The target is a dinitrogenase iron-molybdenum cofactor biosynthesis domain-containing protein from Methanococcus maripaludis: MKIAVPVFENKICEHFGKTALFLIFELDENYQVVNILRVQNTPCDGNGGGSPAEKLLLENPDVIIYNTMGEKRIETLKDRVKLYHTKTQDIKSALKECIDDTLKTNNK

The starting binder is a nanobody of 116 residues: QLQLVESGGGLVQAGGSLRLSCTASGSTAIMGWFRQGPGKEREFVAVILLDIGYIYYVDSVKGRFTISRDNAKNTLYLQMNSLKSEDTAVYYCAALTASETPFAYWGKGTRVTVSS

The two are predicted to dock like this:
Amino acid sequence: MKIAVPVFENKICEHFGKTALFLIFELDENYQVVNILRVQNTPCDGNGGGSPAEKLLLENPDVIIYNTMGEKRIETLKDRVKLYHTKTQDIKSALKECIDDTLKTNNK
Amino acid sequence: QLQLVESGGGLVQAGGSLRLSCTASGSTAIMGWFRQGPGKEREFVAVILLDIGYIYYVDSVKGRFTISRDNAKNTLYLQMNSLKSEDTAVYYCAALTASETPFAYWGKGTRVTVSS
């Protein structure tokens, strides 16, 4: 399982479109982190920046965590990848929230 | 070509401590520690992202292990305290110098044995 996190310094990047660096946490079948990947990106800004999701989607993440994201971008991404909204800026807390949500969803 | 050399492994009694070192021959963006126990798959232990200062520990070592770096010596450390028999493994230093790739550089490993 691959969980993508937009980062700024040591925290979650508040605005998805401004993200220059993604971390992808790879989890095993027991939801333990076994690897971390870096994805450098060109942030989307008012000056014609690139799409922050295009390079990230090449890594085939299962989930993208975000604080805020434009509604048009949500509509574009929601059918291609699971989006997990978090209110925390702490990366480890957001991962735990996302893992716990995945476990709750998978308990039938 | 980046080279990583680990040291500091050995035999220690449970509850004891060891400090592992990893010296890199060149510049790195991410450095970390992995381990492989007898008959087990290699597992993640800890990482430091040097450009943003982010540190991540697997839950099984949190509070017992501390990752740190001496930038002047280009050396990564793993302080291992309150060692348990489950910590017995070959410990590998790993590094990444390019974004978007998995850990591309690995040391040969240093063995840690924790006796009861």

Numbering runs sequentially along each chain and follows no antibody convention. All the structures and outcomes here come from computational prediction, and none has been measured at the bench.

The site lies across the target's β-strands and a neighbouring helix. The strands present a largely hydrophobic surface, including Leu21, Leu23, Phe25, Ile36 and Leu37, with Arg38 among them. The helix adds Ile91, Lys92 and Leu95, and loops bring in Glu9, Asn10 and Val33. In the starting model, the binder's framework residues Phe44 and Val47 rest on the target stretch from Val33 to Ile36. CDR1 reaches target Arg38, CDR2 and the residues after it span sheet and helix, and CDR3 lies along target Leu37 to Val39. Each trial mutates the best design so far, the incumbent, and is judged against it.

The first trial is Y56A. Binder Tyr56, on the strand leaving CDR2, lies against target Val33 and Lys92. The short version is that binding is likely worse. The variant cannot be placed on the target with confidence, so there are no new contacts to read. Presumably a methyl group cannot fill the space that the ring occupies between loop and helix. Tyr56 stays.

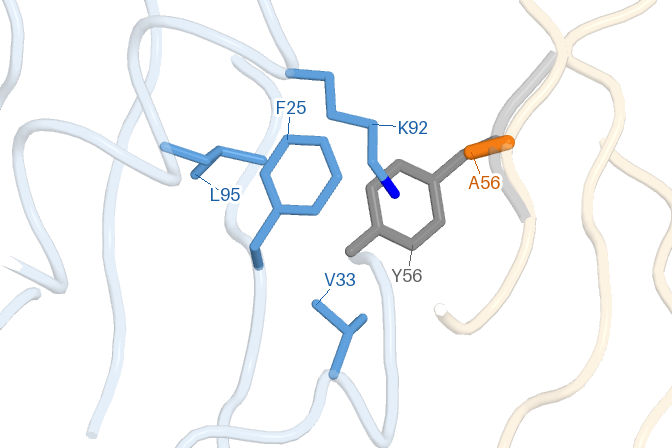
Y56A laid onto the earlier design's pose, with the old side chain in gray, the new one in orange, and target Phe25, Val33, Lys92 and Leu95 in blue. Only one of the repeated predictions is pictured each time, with dashes for its possible hydrogen bonds; the text goes by what most predictions agree on, which may be fewer bonds.

E100D shortens an acidic CDR3 side chain that rests on target Val39. This variant is predicted to bind about as tightly as the incumbent, and it is not kept. Asp100 gives up Val39 and only grazes target Arg38, which suggests that the original contact is worth little.

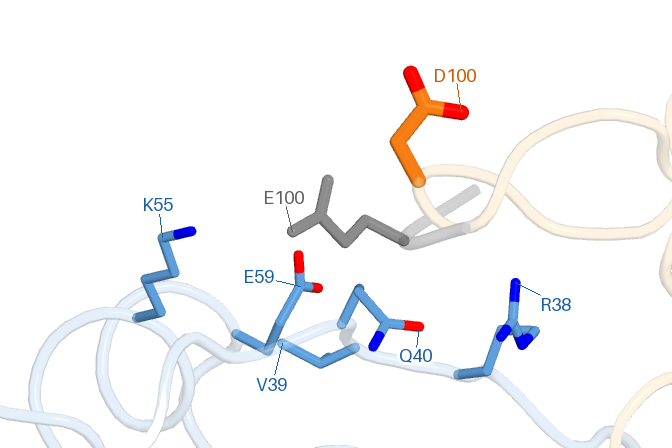
E100D, with target Arg38, Val39, Lys55 and Glu59.

D51W puts an indole in CDR2, where binder Asp51 forms a salt bridge with target Arg38. Relative to the incumbent, the mutation makes the modelled interaction weaker. No reliable pose emerges. Tryptophan removes the charge and adds considerable bulk, and this trial alone cannot separate the two effects.

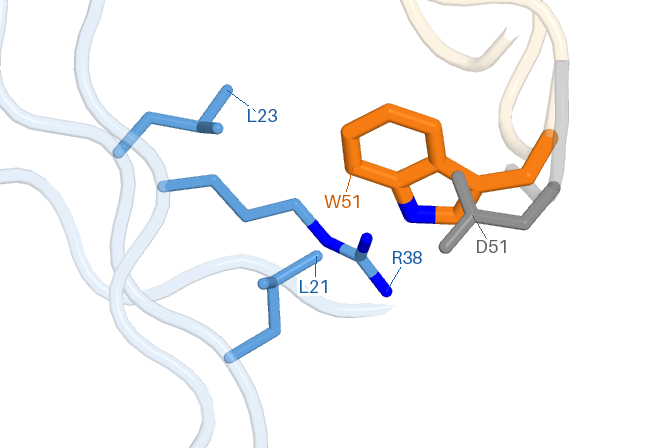
D51W, with target Leu21, Leu23 and Arg38.

E100K reverses the charge of binder Glu100, the residue against target Val39. The likely result is no change in binding, so glutamate remains. Lys100 lies against target Glu59 and forms a salt bridge with it, while its backbone hydrogen-bonds to that of target Arg38. These contacts look attractive but bring no net gain, perhaps because an exposed ion pair barely repays the cost of desolvating and ordering a lysine.

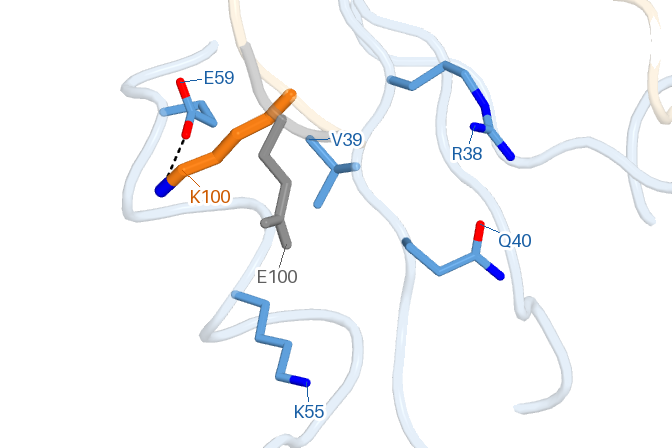
E100K, with target Arg38, Val39, Lys55 and Glu59.

I52Y places an aromatic ring at the tip of CDR2, where binder Ile52 just brushes target Val7, Asn10 and Leu21. The variant is expected to bind less tightly than the incumbent. Its position on the target is uncertain, but a reasonable guess is that tyrosine is too large for this corner.

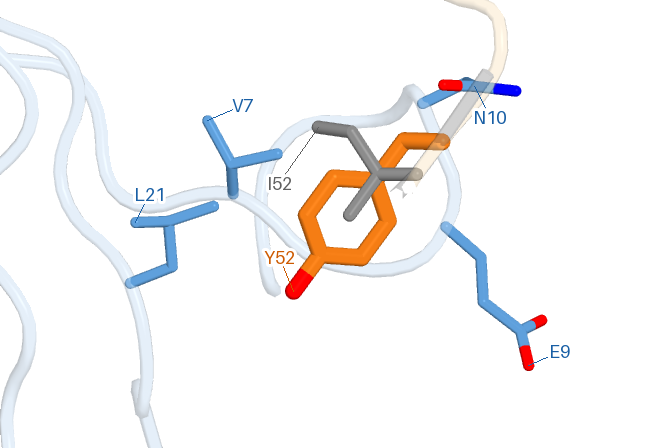
I52Y, with target Val7, Glu9, Asn10 and Leu21.

I52V trims a methyl group from the same lightly engaged isoleucine. The computed interaction is weaker than the incumbent's, and Ile52 stays. Again there is no trustworthy pose. The slight contacts of isoleucine hardly explain the loss, though in this version of the binder even a little hydrophobic reach may matter.

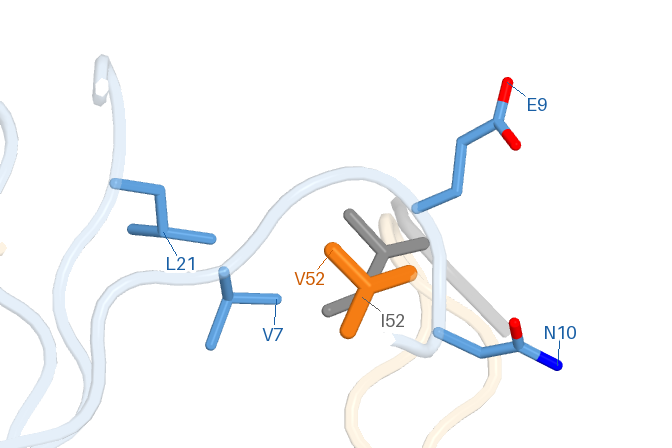
I52V, with target Val7, Glu9, Asn10 and Leu21.

Y54F removes the hydroxyl from binder Tyr54, a CDR2 residue set against target Asn10, Phe25 and Ile91. In short, binding is likely far better, and this variant becomes the incumbent. Phe54 keeps those neighbours and adds target Leu23 and Lys92. Nearby, the backbone of binder Ile55 gains a hydrogen bond to target Lys92, binder Tyr56 reaches target Ile36, and binder Lys62 no longer sits close to the like charge of Lys92. A hydroxyl is costly to bury without a partner, so removing it probably lets the ring settle into the hydrophobic patch and draw the adjoining strand with it.

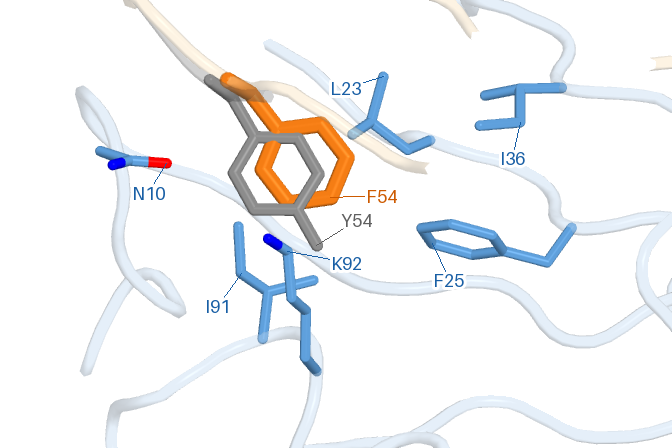
Y54F, with target Asn10, Leu23, Phe25, Ile36, Ile91 and Lys92.

F103N, made with Phe54 now in place, substitutes a small amide for a CDR3 ring that only skims target Asn35 and Ile36. This variant is predicted to bind less tightly than the incumbent and is dropped. Asn103 makes no persistent contact with the target. So little direct contact is lost that the phenylalanine may matter mainly for supporting the shape of CDR3.

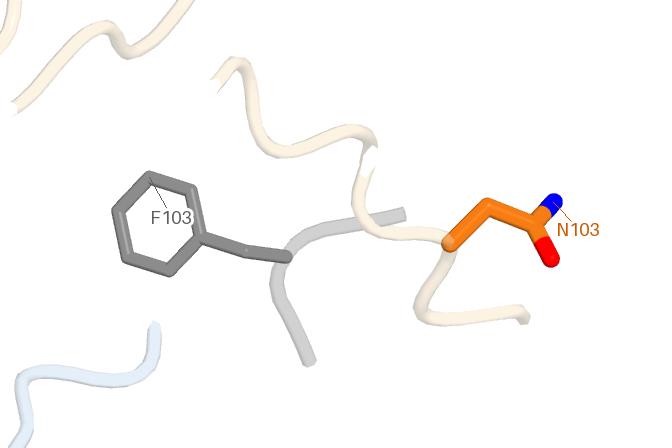
F103N, with the old binder laid onto the new pose and no target residue near enough to draw.

T101N exchanges one small polar residue for another in CDR3, where binder Thr101 lightly touches target Leu37 and Arg38. The mutation makes the modelled interaction neither stronger nor weaker. Asn101 sits more firmly against Leu37, apparently without enough benefit to register, and threonine is retained.

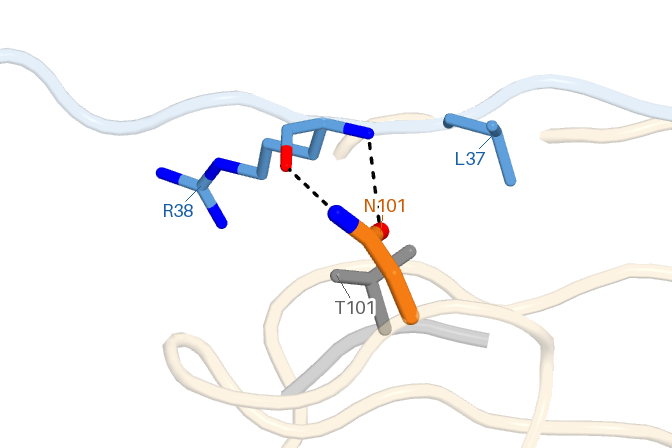
T101N, with target Leu37 and Arg38.

D51N turns the binder carboxylate that pairs with target Arg38 into a neutral amide. The verdict is that binding is likely far worse, and Asp51 stays. The variant has no well-defined placement on the target. Because asparagine is nearly the size of aspartate, this is a cleaner test than tryptophan, and the simplest reading of both is that the negative charge facing Arg38 anchors the complex.

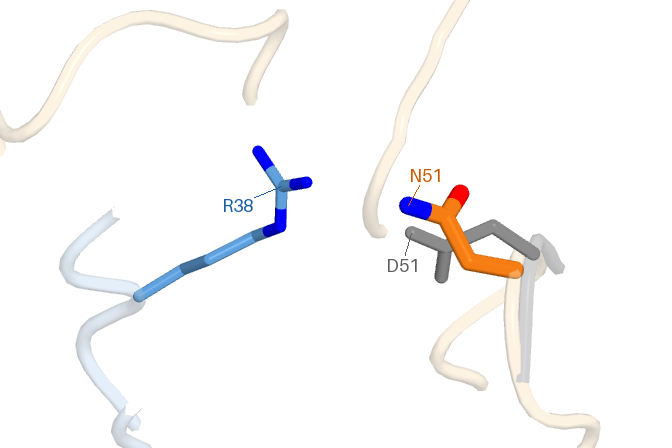
D51N, with target Arg38.

I52T puts a smaller, polar side chain in place of binder Ile52, which in the current incumbent rests on target Leu21. The variant is expected to bind less tightly, so it is set aside. Thr52 lies against target Glu9 instead. Threonine keeps the β-branch, but its shorter reach and its hydroxyl probably make it a poor partner for the leucine.

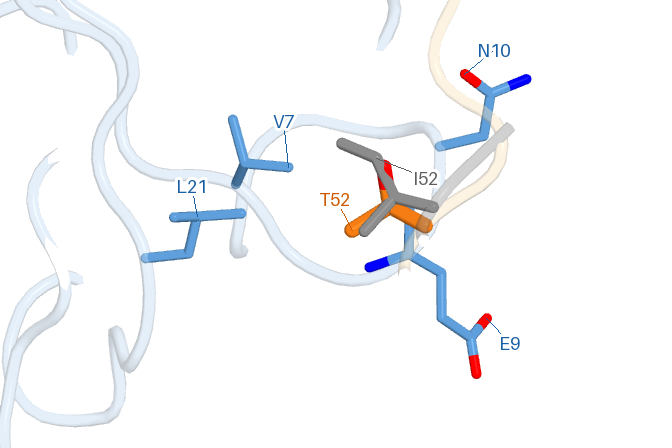
I52T, with target Val7, Glu9, Asn10 and Leu21.

I30M gives CDR1 a longer, unbranched side chain where binder Ile30 leans on target Arg38. The computed interaction is stronger, and Met30 joins Phe54 in the incumbent. Methionine still lies against Arg38, and the new contacts appear in CDR3: binder Glu100 forms a salt bridge with target Lys55, and binder Pro102 settles against target Leu37. The more flexible side chain may let the neighbouring loops seat better, although the local contact alone does not explain the gain.

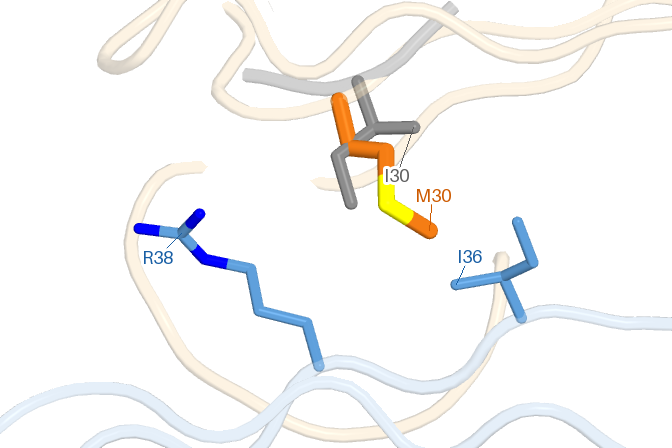
I30M, with target Ile36 and Arg38.

L49I moves the branch point of binder Leu49, which sits near the start of CDR2 against target Leu23. The short version is that binding is likely better, and the mutation is carried forward. Ile49 keeps Leu23, while binder Ala29 gains target Arg38, binder Met30 gains target Ile36, and binder Ile52 gains target Val7. In exchange, binder Phe54 eases away from target Asn10, the salt bridge from binder Glu100 goes, and binder Pro102 loosens on target Leu37. It looks like a small reseating that favors CDR1 and CDR2 packing on the sheet, perhaps helped by isoleucine's preference for an extended backbone.

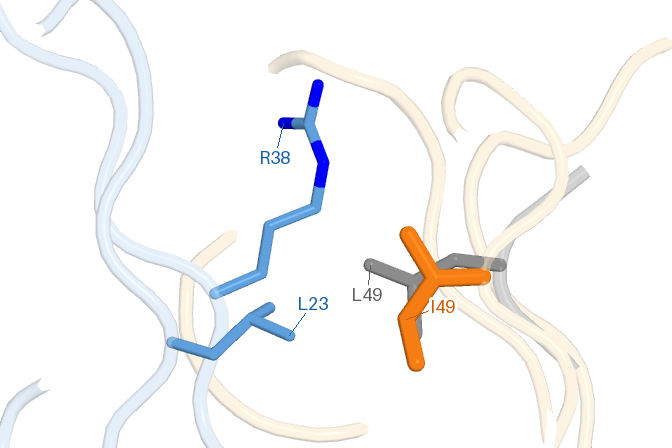
L49I, with target Leu23 and Arg38.

P102A removes the ring of binder Pro102, the CDR3 residue that now only grazes target Leu37. This variant is predicted to bind more tightly than the incumbent and takes its place. Ala102 touches Leu37 just as lightly, so the contacts do not account for the result. One possibility is that releasing proline's backbone constraint lets CDR3 lie more comfortably along the target strand.

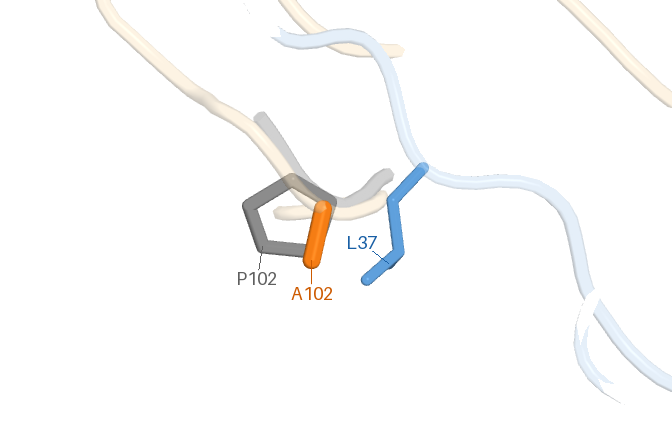
P102A, with target Leu37.

I52L swaps in an isomer of binder Ile52, which by now nestles against target Val7, Glu9 and Leu21. The modelled interaction is neither stronger nor weaker, and the incumbent stands. Leu52 keeps Val7 and Leu21 and lets go of Glu9, suggesting that the hydrophobic partners are the ones that count.

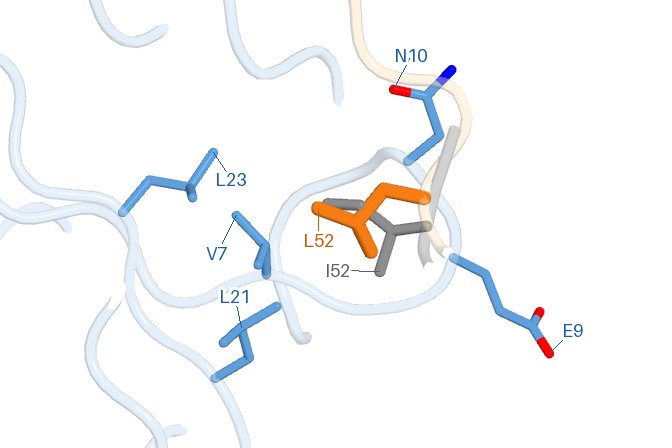
I52L, with target Val7, Glu9, Asn10, Leu21 and Leu23.

I52V is tried again, now shortening an isoleucine that contacts target Val7, Glu9 and Leu21. This time the likely result is no change in binding, and Ile52 remains. Like leucine, Val52 holds on to Val7 and Leu21. The same mutation is predicted to weaken the starting design, so its effect depends on the background. Plausibly the intervening mutations seat the loop well enough for a shorter side chain to reach.

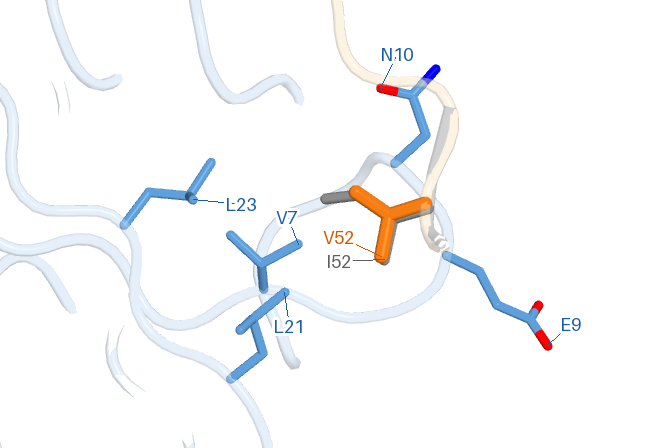
I52V, with target Val7, Glu9, Asn10, Leu21 and Leu23.

The best design overall carries I30M, L49I, Y54F and P102A, and is predicted to bind far better than the start, with a confidently modelled interface: QLQLVESGGGLVQAGGSLRLSCTASGSTAMMGWFRQGPGKEREFVAVIILDIGFIYYVDSVKGRFTISRDNAKNTLYLQMNSLKSEDTAVYYCAALTASETAFAYWGKGTRVTVSS

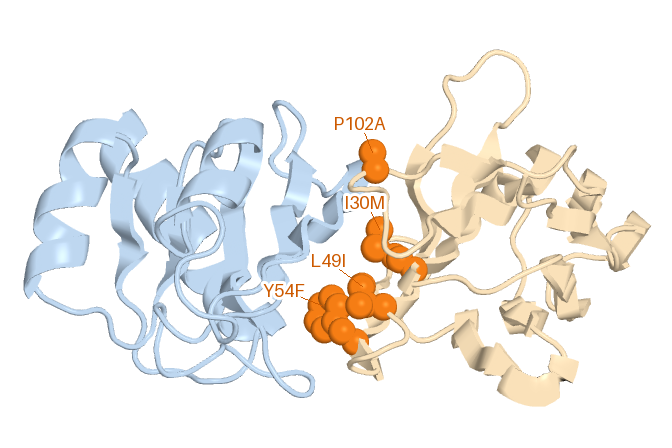
The whole final complex, with the target in pale blue, the binder in pale orange and the side chains that differ from the start as orange spheres.

What the predictions favor against this target is a hydrophobic surface fitted to its sheet and helix, together with a well-placed negative charge. That charge is binder Asp51, paired with target Arg38, around which binder Ala29, Met30 and Leu96 also pack. Binder position 54 does best with a ring that has no hydroxyl, set among target Leu23, Phe25 and Ile91. Beside it, the backbone of binder Ile55 hydrogen-bonds to target Lys92, and position 56 favors a large side chain, its tyrosine spanning target Phe25, Val33, Ile36, Lys92 and Leu95. Binder Phe44 and Val47 extend this surface, though neither is tested.

At the binder's aliphatic positions, shape matters: methionine is preferred to isoleucine at 30, and isoleucine to leucine at 49. Position 52 wants a moderate aliphatic side chain against target Val7 and Leu21, with leucine and valine matching isoleucine in the final background. In CDR3, where binder Thr101 makes a backbone hydrogen bond with target Arg38, the predictions favor alanine over proline at 102 and phenylalanine over asparagine at 103, and are indifferent to the substitutions tried at 100 and 101. The changes to avoid are losing the charge at 51, putting the hydroxyl back at 54, stripping the rings from 56 or 103, and placing a bulky aromatic or a polar residue at 52.